Questions and Answers on a Two-Helix Minibinder for a Bacterial Chemoreceptor

The target is a methyl-accepting chemotaxis protein from Pseudomonas, and the sequence shown may be only one domain of it. Proteins of this family help bacteria steer their swimming by chemical cues. The binder is a 65-residue minibinder. Nothing here has been made or measured: structures and outcomes alike are computed, and every effect on binding is a prediction.

Target sequence: MRDLTHTAGAGGSDALVVSIPCNPPLNPLTLRQQPLISQTAEDASKGQKQVQQAVTAINTVTVEITDSTQRVEAFAGQIHDITKALEVIRGIAEQTNLLALNAAIAAARTGEQGRDFAVVADEVRALAHRTQSSTGEIEAMIDRIRNGVDEAVHAM
Starting binder sequence: MSNSSIRRAIRDAKRQLRRLVARDEKITKKLFKFFMKKNGGNSKSFRKQFASLMAPLKKLKKILS

A model of the two together, with the target as the first chain:
Amino acid sequence: MRDLTHTAGAGGSDALVVSIPCNPPLNPLTLRQQPLISQTAEDASKGQKQVQQAVTAINTVTVEITDSTQRVEAFAGQIHDITKALEVIRGIAEQTNLLALNAAIAAARTGEQGRDFAVVADEVRALAHRTQSSTGEIEAMIDRIRNGVDEAVHAM
Amino acid sequence: MSNSSIRRAIRDAKRQLRRLVARDEKITKKLFKFFMKKNGGNSKSFRKQFASLMAPLKKLKKILS
Repeated sequence: MRDLTHTAGAGGSDALVVSIPCNPPLNPLTLRQQPLISQTAEDASKGQKQVQQAVTAINTVTVEITDSTQRVEAFAGQIHDITKALEVIRGIAEQTNLLALNAAIAAARTGEQGRDFAVVADEVRALAHRTQSSTGEIEAMIDRIRNGVDEAVHAM
Repeated sequence: MSNSSIRRAIRDAKRQLRRLVARDEKITKKLFKFFMKKNGGNSKSFRKQFASLMAPLKKLKKILS
């Protein structure tokens, strides 16, 4: 038996003998070392593959977060546009109500039957009032949409 | 709410707004038609007020389309 120390390290997993410059013939110690060396290279290759898979997964999540952020910004923009349109409609309903009143006053002063104009003016004002009520209902829909978007942001 | 639920809710809100705009346009036109019939077209001030309402309505219909 030879305690050949062409050379062994200090024990443990890094007990590698450095620098054997030629291909020595196989012997019992060399046969044991060959399976160990092959297993270590396989383990290093598996570790590198696992790191690469983790990097790929991180990149995928990053892309998904970016896509989600862009969708939320688009929803916020659409909510803003709808809110602006609702404000315009509410203002138009108010102006229509006032126009109907002014029309009834002007017609009465020009000698037409004020009763007929009062009926039509009341009908137009009632329809304008229903429009204002409907804008309130749509505002509630928008608030629910806004809350849904906020929940989606917080789930991210 | 899912993304598809949010998208559907936005679409529904737009549809309701289009209905309101159409109704307001109809109301305004009804008043104009009635007033012009009863007064023989003789109110320059009323015509101006009517025109100032119809321009924003037309623009809003385009935005909501």

The target offers a surface built almost wholly from helices. Much of it is greasy (F75, I82, L86, I89, I92, L99, V124, I145), with polar spots such as T131 and S134 and acidic ones such as D116 and E123. Binder helix 1 runs from F75 and I145 at one end, where I6 and I10 sit, to F117 at the other, where F34 and F35 sit. Helix 2 comes back along L99, Q95 and I92 to A85, using F46, L53, L57 and L60. Among the polar contacts, binder D24 hydrogen-bonds to T131, K30 pairs with E123, and K38 pairs with D116.

Each variant below is compared with the best design so far, which at first is the starting design.

1. Q: Is predicted binding to the target worse or better with A9L + D24P + K38R?
A: Worse, so the starting design stays in place. In it, A9 lies against I145, D24 hydrogen-bonds to T131, and K38 pairs with D116 and rests on F117. The model gives the variant no placement firm enough to read new contacts from. One plausible cost is that proline removes the acidic group facing polar T131, but the three substitutions cannot be separated.

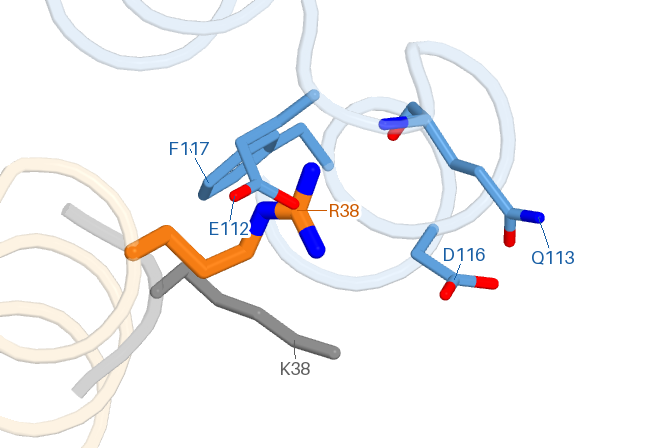
K38R near target residues E112, Q113, D116 and F117, laid onto the earlier design's pose, with the old side chain gray, the new one orange and the target blue. Only one of the repeated predictions is pictured each time, with dashes for its possible hydrogen bonds; the text follows the consensus of the predictions, so the two can differ.

2. Q: How would L31F change the predicted interaction with the target?
A: It would strengthen it, and F31 is carried forward. L31, in the middle of the binding face of helix 1, touches L99, A100 and V124. F31 keeps all three and adds A103 and V120, while L17 lets go of I89 and F46 lets go of A103. The likely reason is size: a larger, greasy aromatic ring covers more of a greasy patch.

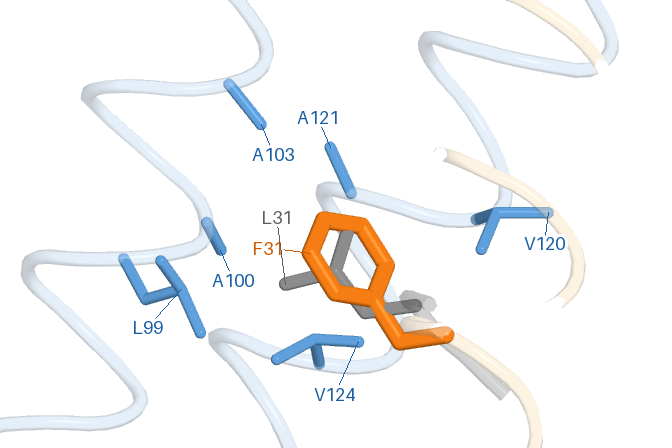
L31F beside target residues L99, A100, A103, V120, A121 and V124.

3. Q: In what direction, if any, would K14Q + P56M + I63L move predicted binding to the target?
A: Upward, and all three substitutions join the best design so far. On helix 1, Q14 still rests on I82 as K14 did. On helix 2, P56 meets only I92, whereas M56 also reaches G91 and Q95. Position 63 makes only a light contact either way, shifting from D81 to V88. The longer greasy side chain at 56 brings the clearest gain in contact, though the credit may be shared.

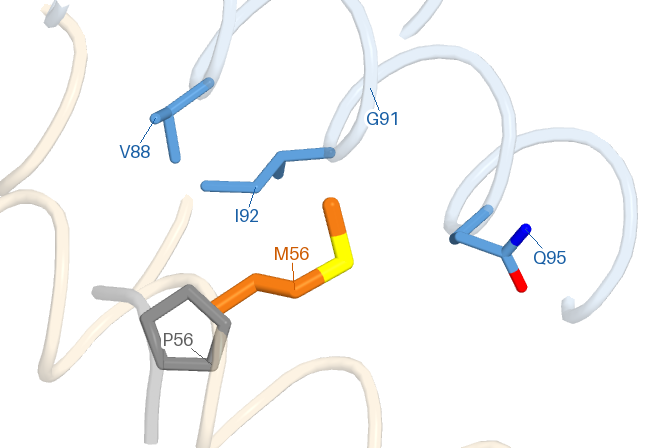
P56M beside target residues V88, G91, I92 and Q95.

4. Q: Is predicted binding to the target worse or better with L60M?
A: Worse, and L60 stays. This helix 2 residue lies against A85, V88 and I89, and M60 touches the same three. The contact list therefore doesn't explain the drop; what it does show is that another large greasy side chain is no improvement here.

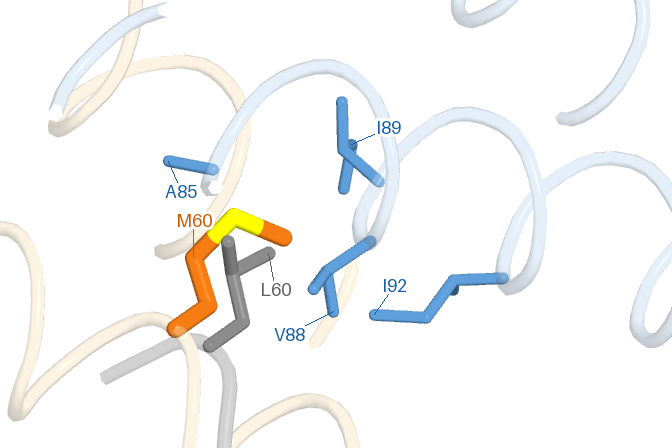
L60M beside target residues A85, V88, I89 and I92.

5. Q: How would K38L change the predicted interaction with the target?
A: It would weaken it, so K38 is kept. Near the end of helix 1, K38 rests on F117. L38 holds that contact and adds Q113, and F31 gains F117, while L64 loses A85. More contact goes with a worse prediction, perhaps because leucine gives up a positive charge close to acidic D116.

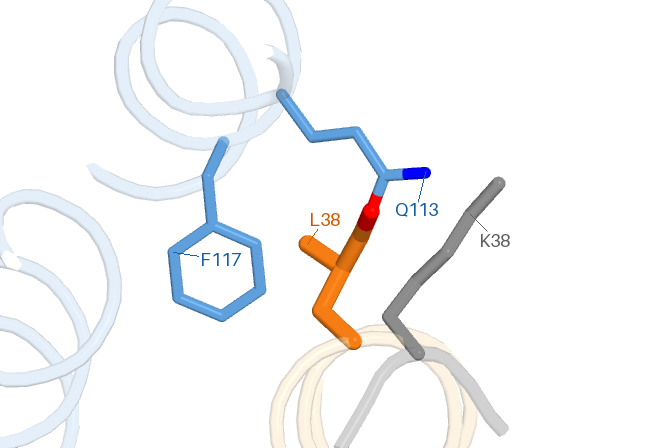
K38L beside target residues Q113 and F117.

6. Q: In what direction, if any, would K59E move predicted binding to the target?
A: No clear direction; it stays about where it was, and K59 remains. This helix 2 residue has no lasting contact with the target before or after, so reversing its charge has little to act on. The one listed change is at a neighbor, L64, which loses A85.

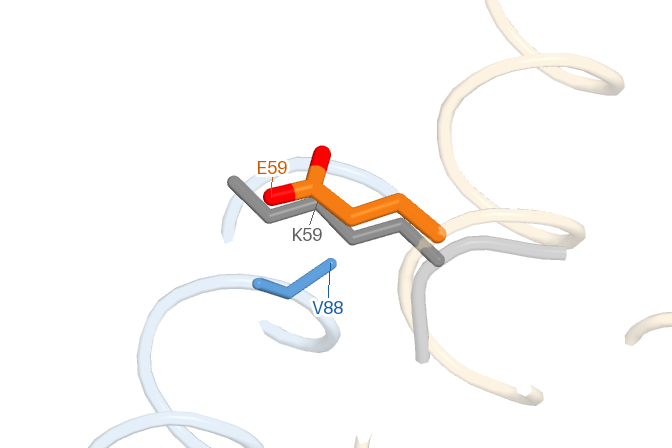
K59E near target residue V88.

7. Q: Is predicted binding to the target worse or better with R7L + A9V + K38R?
A: Neither; it is about the same, and none of the three is adopted. L7 settles on F75, which R7 only grazes, and V9 adds M141 to the I145 contact of A9. At the far end of helix 1, R38 gives up F117 for light touches on Q113 and D116. M1 also loses G148, and Q16 loses M141. Gains and losses may simply offset each other.

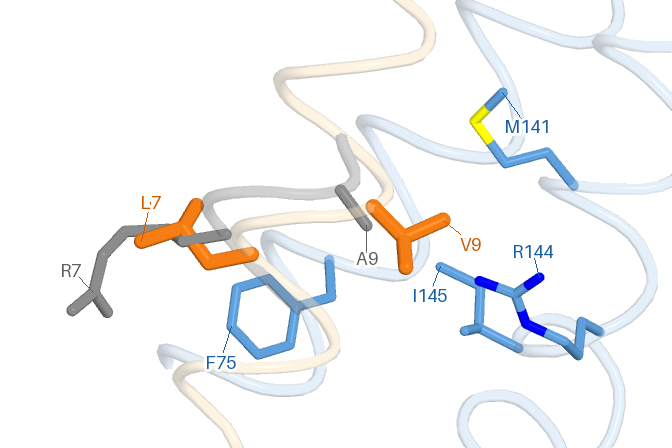
R7L and A9V beside target residues F75, M141, R144 and I145.

8. Q: How would A13V + D24E + N39G change the predicted interaction with the target?
A: It likely wouldn't change it, and the best design so far stands. All three lie on helix 1. V13 presses more firmly than A13 on I82, M141 and I142. E24 keeps the hydrogen bond to T131, adds one to T96, and swaps its packing on L127 and T131 for I92. G39 loses a faint touch on F117, and Q16 loses I138. Glutamate keeps the acid of aspartate, which may be why the polar contact survives.

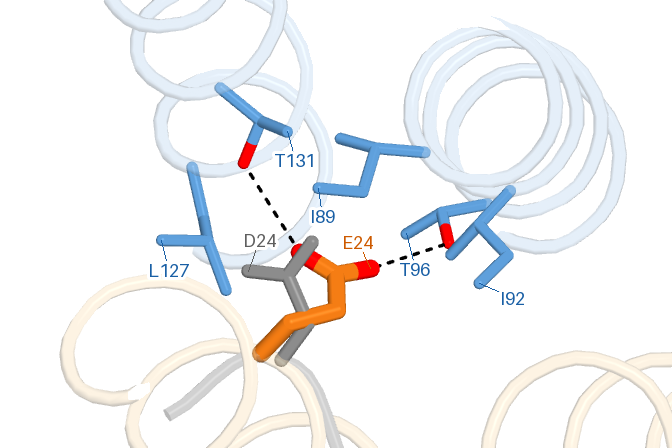
D24E beside target residues I89, I92, T96, L127 and T131.

9. Q: In what direction, if any, would L53A + K59R + L60I move predicted binding to the target?
A: Downward, so helix 2 is left as it was. L53 rests on I92 and T96, while the much smaller A53 only brushes I92 and Q95. R59 makes a light touch on V88, and I60 covers the same A85, V88 and I89 as L60. V21, M56 and L63 each gain a contact nearby, and L64 loses one. Lost greasy bulk at 53 is a reasonable suspect, but the set doesn't isolate it.

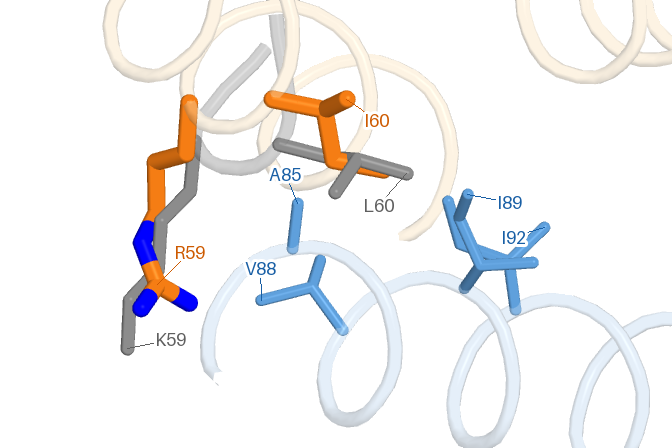
K59R and L60I beside target residues A85, V88, I89 and I92.

10. Q: Is predicted binding to the target worse or better with L17E + R23Y + F34Y?
A: Far worse, and all three are dropped. In the best design so far, L17 lies on I138, R23 on L127, and F34 on F117 and V120. The variant has no trustworthy placement, so its own contacts cannot be read. Putting a negative charge where L17 meets greasy I138 is a likely problem, though not a proven one.

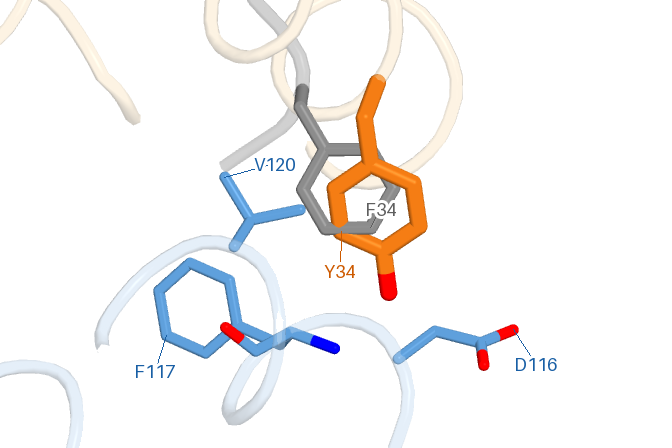
F34Y near target residues D116, F117 and V120.

11. Q: How would R23W change the predicted interaction with the target?
A: It would weaken it, so R23 stays. R23, midway along helix 1, rests on L127. W23 keeps that and adds R130, and V21 gains I89. The contacts grow, so they don't explain the loss; giving up the positive charge is one possible cause.

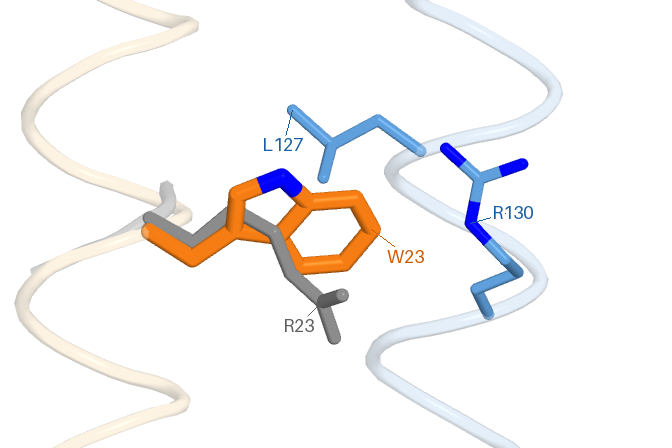
R23W beside target residues L127 and R130.

12. Q: In what direction, if any, would A9Q move predicted binding to the target?
A: No real direction; it stays put, and A9 is retained. Near the start of helix 1, both A9 and Q9 rest on I145. With that contact unchanged, the longer polar side chain appears to be tolerated without adding anything.

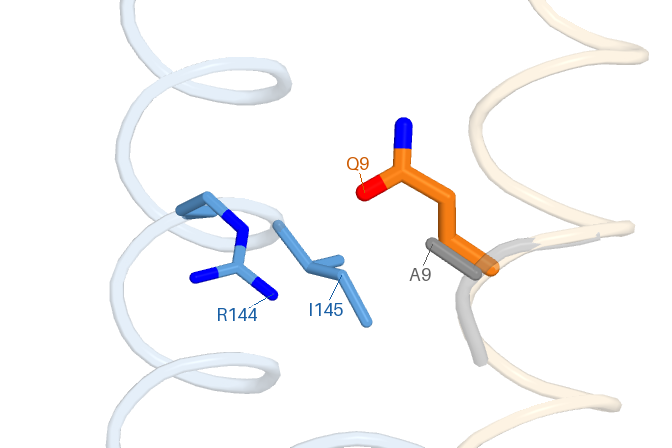
A9Q beside target residues R144 and I145.

13. Q: Is predicted binding to the target worse or better with A9S + F34Y + L53F?
A: Neither; it comes out about the same, and the best design so far holds. S9 keeps I145, and Y34 keeps both F117 and V120. F53 stays on I92 but loses T96, while L57 loses I92 and K59 gains V88. Tyrosine is still a large aromatic, which may be why the contacts of F34 survive.

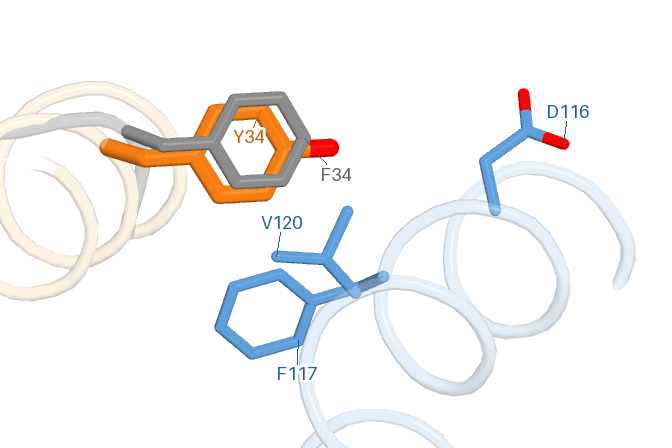
F34Y beside target residues D116, F117 and V120.

14. Q: How would L20H + F31M + F46L change the predicted interaction with the target?
A: It would weaken it severely, and none is kept. F31 covers L99, A103, V120 and V124, but M31 reaches only A100 and V124. H20 hydrogen-bonds to S134 yet loses T131, and L46 trades A103 for N102. D24 also loses its hydrogen bond to T131. Losing two aromatic rings from a greasy patch probably hurts, though the share of each substitution is unknown.

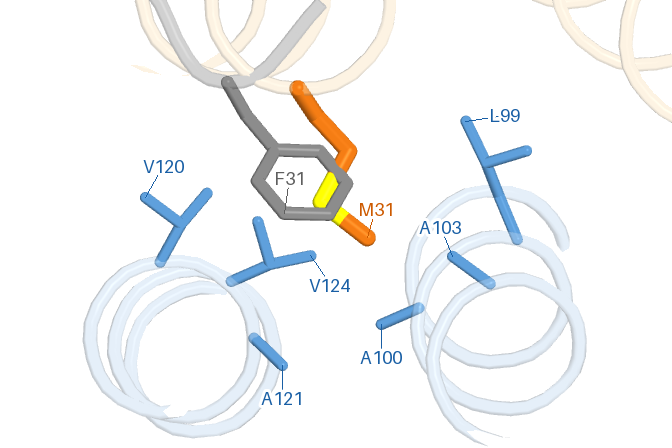
F31M beside target residues L99, A100, A103, V120, A121 and V124.

15. Q: In what direction, if any, would A9Y + Q16M + L53N move predicted binding to the target?
A: Sharply downward, so the best design so far is unchanged. Y9 still meets I145, and M16 still meets I138 and M141. The visible change is on helix 2, where L53 lies on I92 and T96 but N53 only skims Q95, T96 and L99. A polar side chain in place of a greasy one may be part of the cost, but the three arrive together.

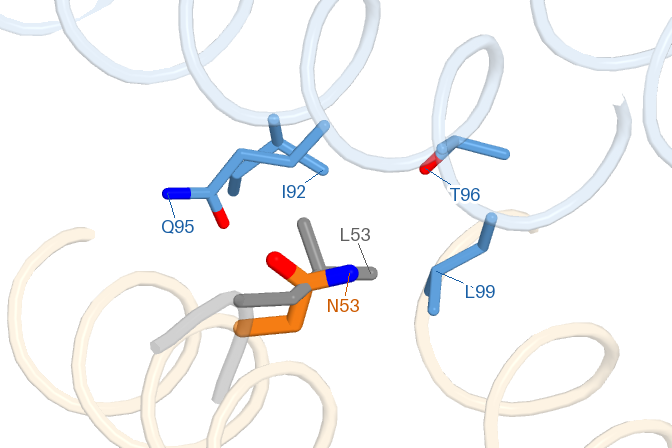
L53N beside target residues I92, Q95, T96 and L99.

16. Q: Is predicted binding to the target worse or better with L60A?
A: Far better, and A60 is carried forward. L60 lies on A85, V88 and I89, while A60 only lightly touches V88, I89 and I92. Around it, V21 gains I89, K59 gains V88 and L63 gains A85, while Q16 loses M141 and L20 loses T131. A smaller side chain may leave neighbors room to settle against the target.

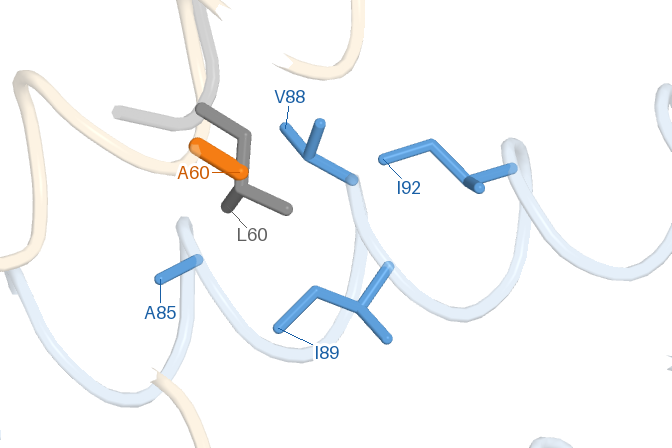
L60A beside target residues A85, V88, I89 and I92.

17. Q: How would F34V + L53F + L64I change the predicted interaction with the target?
A: It would weaken it greatly, and the A60 design remains the best so far. F34 rests on F117 and V120, but V34 just grazes V120. F53 keeps I92 and loses T96, and I64 holds A85 less firmly than L64. F31, F46 and Q49 each lose a contact too, while Q16, L20 and F32 gain one. Swapping a large aromatic for small valine at 34 is a likely contributor, not an isolated cause.

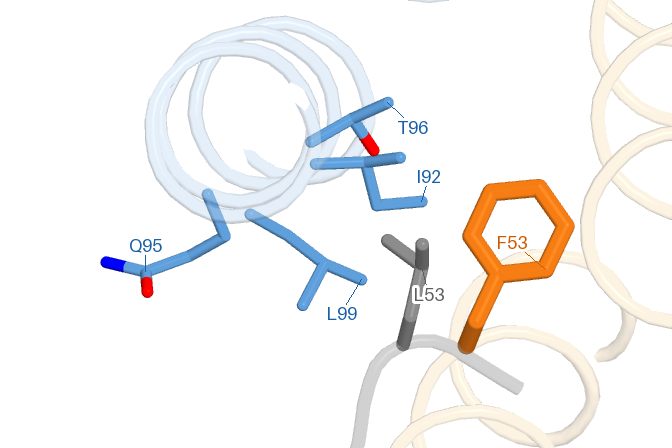
L53F beside target residues I92, Q95, T96 and L99.

18. Q: In what direction, if any, would I6P + I10V + L57R move predicted binding to the target?
A: None to speak of; it stays about level, and the substitutions are not adopted. P6 keeps F75 but loses V149. The smaller V10 keeps F75 and I145 but loses Q78 and I82. R57 still rests on I92. Elsewhere, N3 and A9 each lose a contact, and the hydrogen bond of D24 moves from T131 to T96. The contacts don't show why these losses cost so little.

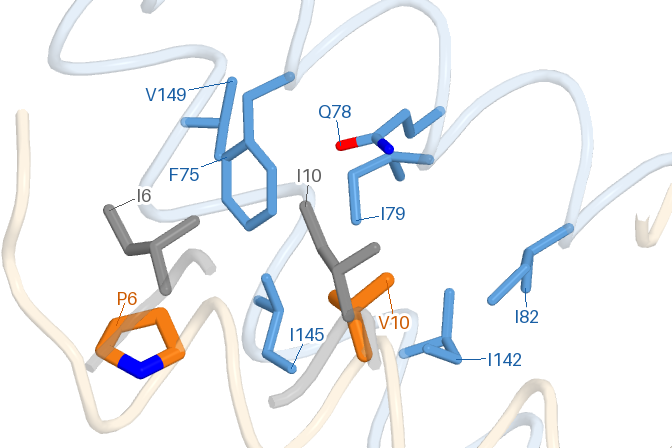
I6P and I10V beside target residues F75, Q78, I79, I82, I142, I145 and V149.

19. Q: Is predicted binding to the target worse or better with D24E?
A: Neither; about the same, so D24 stays. D24 hydrogen-bonds to T131 and rests on it. E24 does both, and also hydrogen-bonds to T96 and touches I92. D12, L17 and L20 each gain a contact, while L53 loses T96. The longer acid reaches further, but the added contacts bring no predicted benefit.

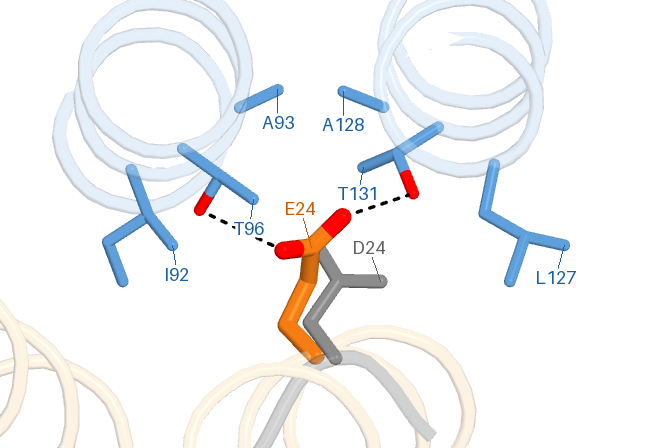
D24E beside target residues I92, A93, T96, L127, A128 and T131.

The best design overall is the one that gained L60A, which also carries K14Q, L31F, P56M and I63L. It is predicted to bind far better than the starting design, with a confidently modelled interface; whether it truly binds is unknown.

Final binder sequence: MSNSSIRRAIRDAQRQLRRLVARDEKITKKFFKFFMKKNGGNSKSFRKQFASLMAMLKKAKKLLS

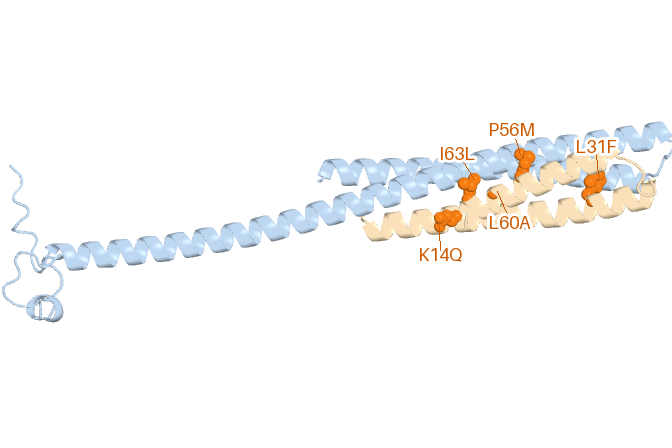
The whole final complex, with the target pale blue, the binder pale orange and the side chains that differ from the start shown as orange spheres.

What does this target want from a binder? The predictions favor a greasy core with aromatic rings at its F117 end. Position 31 has the clearest support: phenylalanine beats leucine on its own, facing L99, A100, A103, V120 and V124. Position 34 seems to want a large aromatic against F117 and V120. Tyrosine there is neutral in one set and part of a far worse one, and valine appears only in a far worse one.

On helix 2, size matters place by place. Position 60 favors small alanine; methionine alone is worse, and isoleucine appears only in a worse set. Position 53 seems to prefer a greasy side chain on I92, since alanine and asparagine appear only in losing sets, while phenylalanine gives mixed results. Methionine at 56 looks useful but arrived with two other changes.

Among polar positions, 24 suits an acid facing T131, aspartate or glutamate alike. Position 38 is better as lysine than leucine, and arginine there is unresolved. Position 23 favors arginine over tryptophan. Position 9 accepts glutamine without gain, and position 59 tolerates a reversed charge.

What to avoid, as far as the predictions go: trading away the positive charges at 23 and 38 for greasy bulk, filling position 60 with a large side chain, and, more tentatively, placing charged or polar groups at 17 and 53. A longer contact list is no guarantee either: K38L and R23W both add contacts and are predicted to bind worse, while L60A thins its own and is predicted to bind far better.